Fitting a nanobody to the loops of a cupin protein

This site poses a problem of mixed chemistry. It is built mostly from loops, where prolines and other nonpolar residues lie among charged side chains and exposed peptide groups. A binder has to cover the nonpolar parts without stranding polar groups away from water. The target is a cupin domain-containing protein from Pseudomonadota, and the binder is a nanobody.

Target sequence: MKTAAAIAGCLFVASVQAQDMGMVRKLQENKFDAVPGMPGCIGAAVQSGDPAKGPSVILFKGKAGCVVPWHWHTPTEQVMLVSGSAKFEMKGRKGSSTVGPGGYAMMPSKHVHQFRCVSACSGFVSADAAFDIHYVDAAGKEIPPDAALAKKK

Starting nanobody: QVQLVESGGGLVQAGGSLRLSCAASGRTISGYLVAWFRQAPGKEREFVAAVSGSGSTYYADSVKGRFTISRDNAKNTVFLQMNSLKPEDTAVYYCAASTAGGFPFSPDIYPYWGQGTQVTVSS

The predicted pose of the binder on its target:
Amino acid sequence: MKTAAAIAGCLFVASVQAQDMGMVRKLQENKFDAVPGMPGCIGAAVQSGDPAKGPSVILFKGKAGCVVPWHWHTPTEQVMLVSGSAKFEMKGRKGSSTVGPGGYAMMPSKHVHQFRCVSACSGFVSADAAFDIHYVDAAGKEIPPDAALAKKK
Amino acid sequence: QVQLVESGGGLVQAGGSLRLSCAASGRTISGYLVAWFRQAPGKEREFVAAVSGSGSTYYADSVKGRFTISRDNAKNTVFLQMNSLKPEDTAVYYCAASTAGGFPFSPDIYPYWGQGTQVTVSS
């Protein structure tokens, strides 16, 4: 359902109904909301798509020291860091990688990883399907967000 | 392994109130994200309200200020208090629960669903 909003206003211009003119948004125009199951130190603002239903791009911001503990997502996730520095740990890879602005990370579908804002950080996240988050314990067993986030504050 | 059973539905006149209950069995749901969805005939299932394990609440704009979601972990039960009911609130109401996080209005994050309870609001 993409384009019902202009029906009454477009009676004289039948051929331009629902024309997509694109979108430009300044950082200050974003409204950041908490996401349930995410740490309170992360805020998100949707840029395109509907993360509840399918592919999307969101802008996140995180406070310094903010940790999203070990978890996976159904979608493949791409993160493009814009400000600050962030640390990524990927299950099956030794060590961690810290990136600054311009840094890029790709987490395949269901691949377990941990994310941290080392300093206050922000970036874009592109997901190729509806967003979810599944936290895991040390044995890889899924645990509720409250259990995962209580350990990490 | 989690079973959810809704109750408290029925017929009520516009302006009235109902309290729905979602009783869980099989496992405690005290840490789960629990939500209410509703579906009117011929329409898509839509989000109503959710409560996280930590007690954070989320509401659809259409019910904000009229409905209140709460949880009683001792009873392993989640409630939906529905006040100032309108004919537009007529629907089958479903309880859903999940250990996942994400957008509470997305039905895809909920693996566990109840069978539903009918709410009918007459004018």

All structures and binding outcomes here come from computer prediction, not from experiment. Residues are numbered sequentially along each chain, without an antibody numbering scheme. Each trial edits the best design so far, called the reference.

At the start, the binder's CDR3 supplies most contacts, reaching target residues around Pro36, Ala52, Ile133 and Glu142. CDR2 adds contacts with the target's Pro36 and Asp146.

Trial 1. T99M replaces a CDR3 threonine that hydrogen-bonds to the target's Glu142 and rests against Pro144. The edit is predicted to be advantageous and enters the reference. Met99 gives up the hydrogen bond but lies along the target's Glu142, Ile143 and Pro144. Broader nonpolar contact probably outweighs one exposed polar interaction.

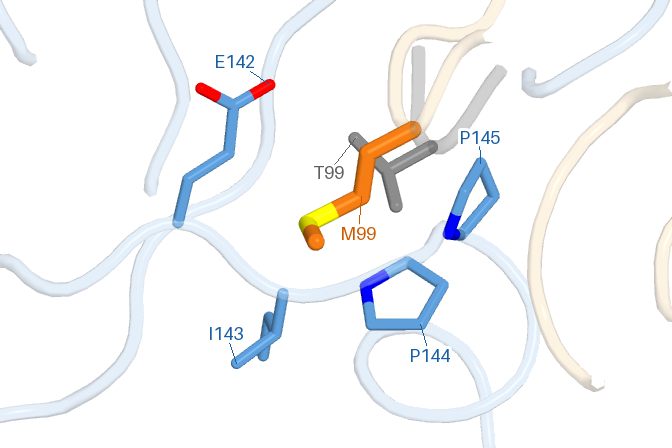
T99M beside Glu142, Ile143 and Pro144, with the old side chain gray, the new one orange and target residues blue. Here and below, any dashes link polar atoms that lie close in one sampled model; the text counts only contacts that most of the models share.

Trial 2. G53N adds an amide side chain in CDR2, where Gly53 only grazes the target's Asp146. The variant ranks far worse, with no reliable binding arrangement, and is dropped. So little contact is at stake that it explains little. The position may lack room, or need a backbone shape that glycine adopts easily.

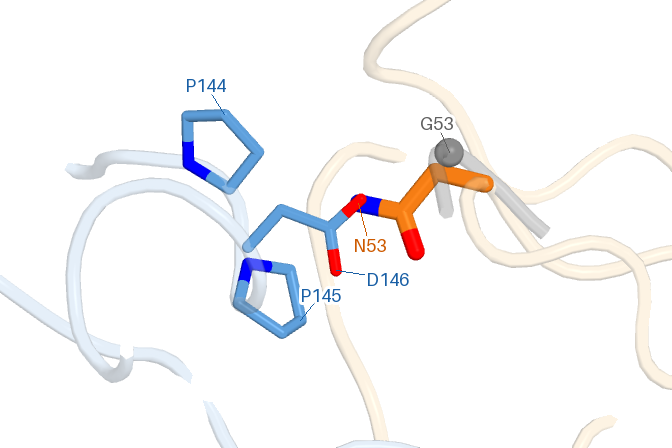
G53N near the target's Pro144, Pro145 and Asp146.

Trial 3. F103T exchanges a CDR3 aromatic ring, which sits against the target's Pro51, Ala52 and Phe131, for a small polar group. This is predicted to be very damaging, and no convincing complex forms. Threonine probably cannot fill the nonpolar space between these target loops, so Phe103 stays.

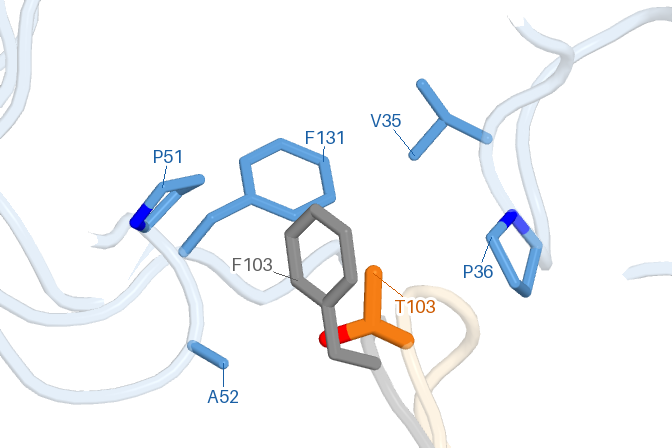
F103T, laid onto the reference pose, with the target's Pro36, Pro51, Ala52 and Phe131.

Trial 4. I109P alters a CDR3 residue in light contact with the target's Phe131 and Asp132. The result is a much poorer predicted binder whose placement is uncertain, and it is set aside. Proline shortens the side chain's reach and restricts the backbone, and either could unsettle the loop.

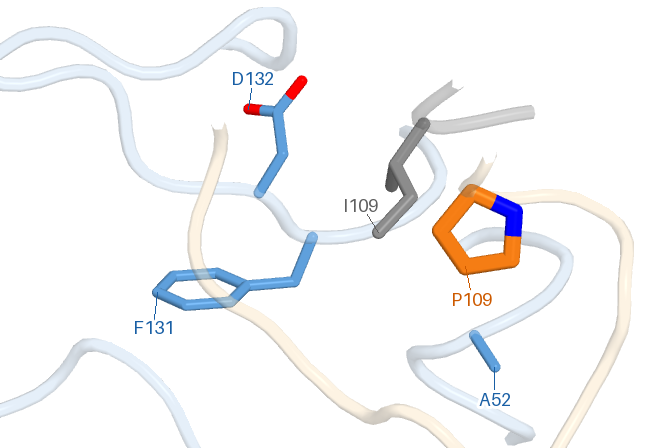
I109P near the target's Ala52, Phe131 and Asp132.

Trial 5. G53A/G102L changes two binder glycines: Gly53 brushes the target's Asp146, and Gly102 makes a backbone-to-backbone hydrogen bond with Pro36. The pair is predicted to bind far worse and is not kept. No dependable pose emerges. Leucine might crowd the close backbone approach, but Ala53 could equally be responsible.

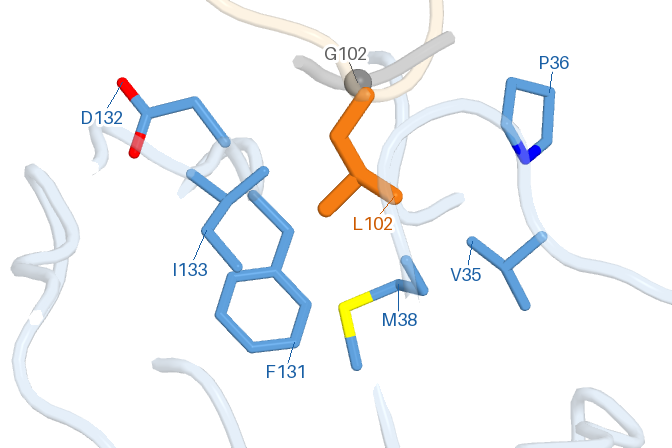
G102L among the target's Val35, Pro36, Phe131 and Ile133.

Trial 6. G101D puts a carboxylate on the CDR3 residue whose backbone hydrogen-bonds to that of the target's Ile133. The edit is predicted to be severely harmful, leaving the complex poorly defined, so Gly101 remains. Burying a charge could be costly, though any side chain might obstruct this pairing.

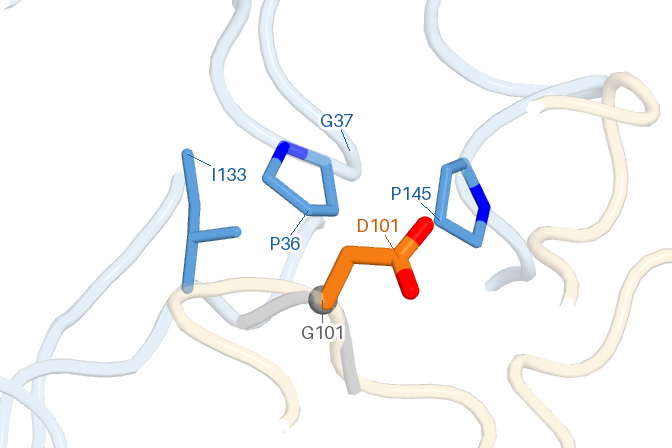
G101D with the target's Pro36, Gly37, Ile133 and Pro145.

Trial 7. G101Y places an uncharged aromatic ring at the same backbone contact with the target's Ile133. It ranks far below the reference, again without a trustworthy pose. Because two such different residues fare alike, limited space or a need for glycine's flexibility is a likelier explanation than charge.

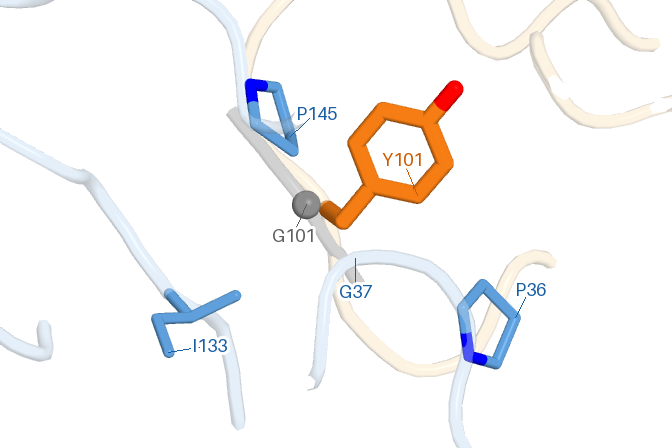
G101Y with the target's Pro36, Gly37, Ile133 and Pro145.

Trial 8. G53K/A100L enlarges the binder's Gly53, at the edge of the target's Asp146, and Ala100, which rests on His134. Predicted binding is much worse, with no settled arrangement, and both edits are discarded. Lysine could in principle pair with the aspartate, but added bulk at either position may prevent docking.

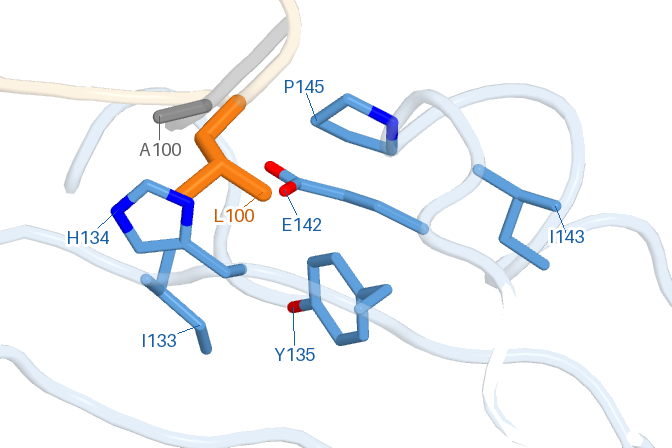
A100L, laid onto the reference pose, near the target's Ile133, His134 and Glu142.

Trial 9. G53R/G101R introduces arginines at the glycine skimming the target's Asp146 and the glycine bonded to Ile133. The combination is predicted to be highly damaging and yields no credible complex. The effects cannot be separated, but the result fits the earlier suggestion that both binder positions need to stay small.

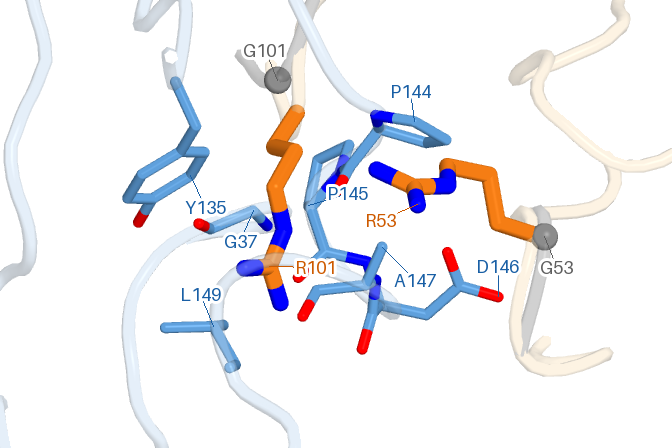
G53R/G101R, laid onto the reference pose, near the target's Gly37, Tyr135, Pro145 and Asp146.

Trial 10. G31I/G101S changes CDR1's Gly31, in slight contact with the target's Pro144 and Asp146, along with Gly101, the backbone partner of Ile133. This variant is a far poorer predicted binder, with no reliable placement. Even serine may be too large at position 101, although Ile31 prevents a firm conclusion.

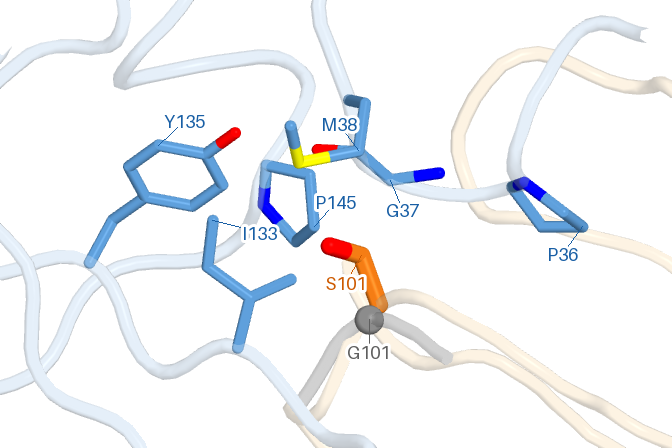
G101S, laid onto the reference pose, near the target's Pro36, Gly37 and Ile133.

Trial 11. G31T/G101L revisits the same binder glycines, one bordering the target's Pro144 and Asp146 and the other bonded to Ile133. It ranks much worse, and its pose is unresolved. The reference keeps both glycines. Replacing Gly101 could account for the loss, so Gly31's own tolerance remains unknown.

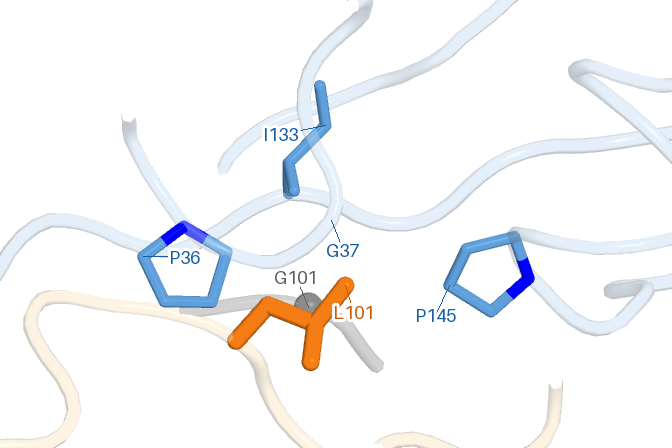
G101L with the target's Pro36, Gly37, Ile133 and Pro145.

Trial 12. S54N/A100R alters CDR2's Ser54, which only just reaches the target's Asp146 in the reference, and Ala100, which lies against His134. Together they are predicted to be very harmful, giving no convincing pose, and neither is retained. As in trial 8, a larger residue at position 100 may not fit, but its partner edit could also be at fault.

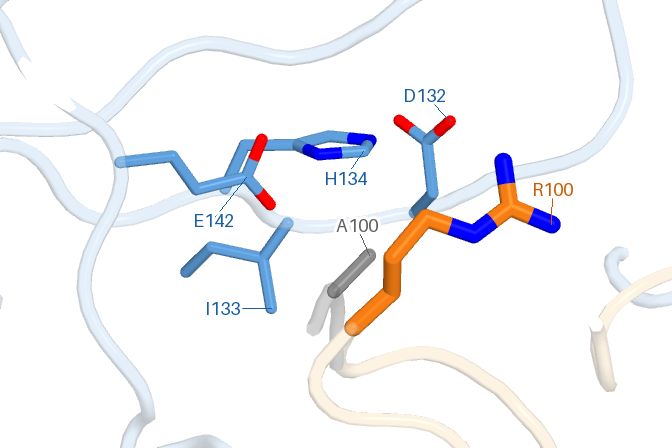
A100R near the target's Asp132, Ile133, His134 and Glu142.

Trial 13. D108K reverses the charge of a CDR3 residue that has no consistent contact with the target. The variant is predicted to bind better and becomes the reference, carrying Met99 and Lys108. The new lysine hydrogen-bonds to the backbone of the target's Lys53 and lies against Lys53 and Ala130. Its length probably lets it reach a backbone carbonyl, so a nearby like charge need not rule out a useful contact.

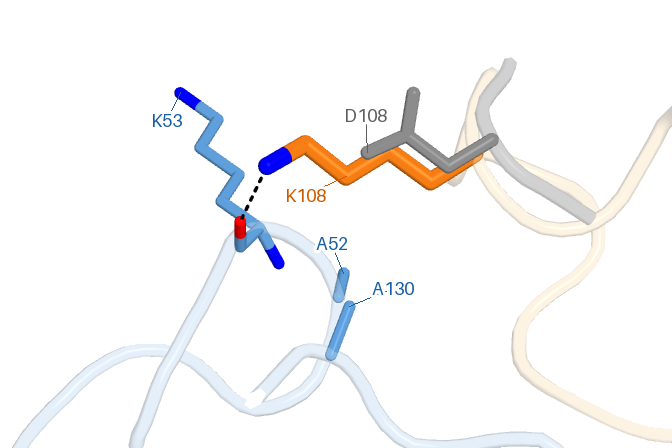
D108K beside the target's Ala52, Lys53 and Ala130.

Trial 14. I109V removes one carbon from the binder's Ile109, which in this reference leans on the target's Asp132. The design ranks far worse, so isoleucine stays. Val109 loses that contact and merely brushes the target's Phe131. Reach may matter here, although the penalty is larger than so small a contact readily explains.

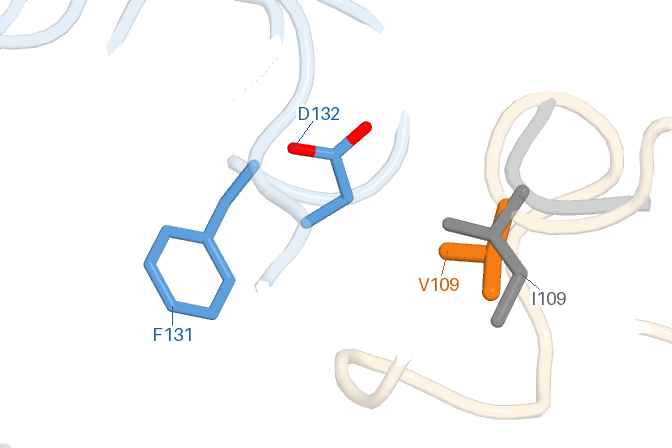
I109V beside the target's Phe131 and Asp132.

Trial 15. S98T/M99I changes Ser98, which makes no lasting target contact, and Met99, which covers the target's Glu142, Ile143 and Pro144. The pair is predicted to be strongly advantageous, and both edits join the reference. Thr98 still makes no regular contact, and Ile99 meets the same target residues, so the contacts do not explain the gain. These beta-branched side chains might steady CDR3, but neither can be credited alone.

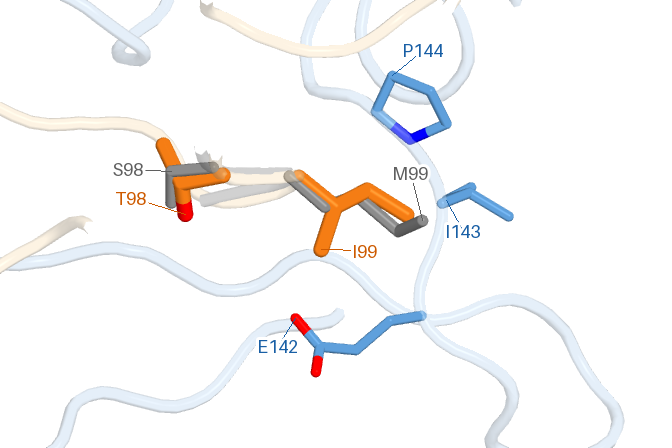
S98T/M99I near the target's Glu142, Ile143 and Pro144.

Trial 16. I109L moves the branch point of the binder's Ile109, now lightly touching the target's Phe131 and Asp132. The edit is predicted to be harmless but brings no clear gain, leaving the reference unchanged. Leu109 rests against Asp132. Compared with valine and proline, leucine and isoleucine reach farther, which may be what this position requires.

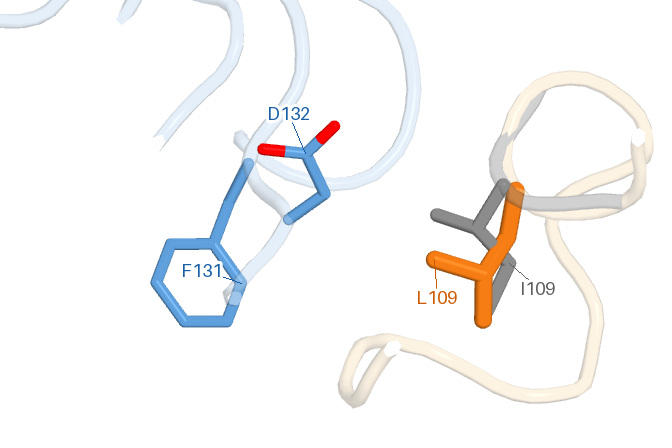
I109L beside the target's Phe131 and Asp132.

The best design is that of trial 15, which differs from the start by S98T/T99I/D108K. It is predicted to bind far better than the starting nanobody, and its interface is modelled with confidence.

Final nanobody: QVQLVESGGGLVQAGGSLRLSCAASGRTISGYLVAWFRQAPGKEREFVAAVSGSGSTYYADSVKGRFTISRDNAKNTVFLQMNSLKPEDTAVYYCAATIAGGFPFSPKIYPYWGQGTQVTVSS

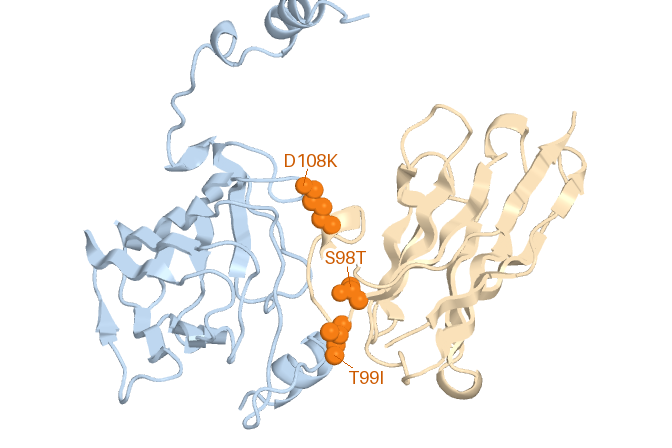
The final complex, with the target pale blue, the binder pale orange and side chains that differ from the start as orange spheres.

The predictions favor an interface carried by CDR3, with a compact Ala100, Gly101 and Gly102 segment. The alanine rests on the target's His134, while the glycines hydrogen-bond through their backbones to Ile133 and Pro36. Evidence for keeping Gly101 is direct, whereas positions 100 and 102 are changed only in pairs. The binder's Phe103 supplies a large nonpolar ring against the target's Pro36, Pro51, Ala52 and Phe131. Contacts from the binder's Pro104, Phe105 and Ser106 support this region but are untested.

Around that core, the predictions favor a nonpolar side chain at binder position 99 along the target's Glu142 to Pro144, best as Ile99 together with Thr98. They also favor Lys108 reaching the backbone of the target's Lys53, and isoleucine or leucine at binder position 109. They argue against adding side chains at the binder's Gly53 or Gly101, swapping Phe103 for a small polar residue, and placing valine or proline at 109.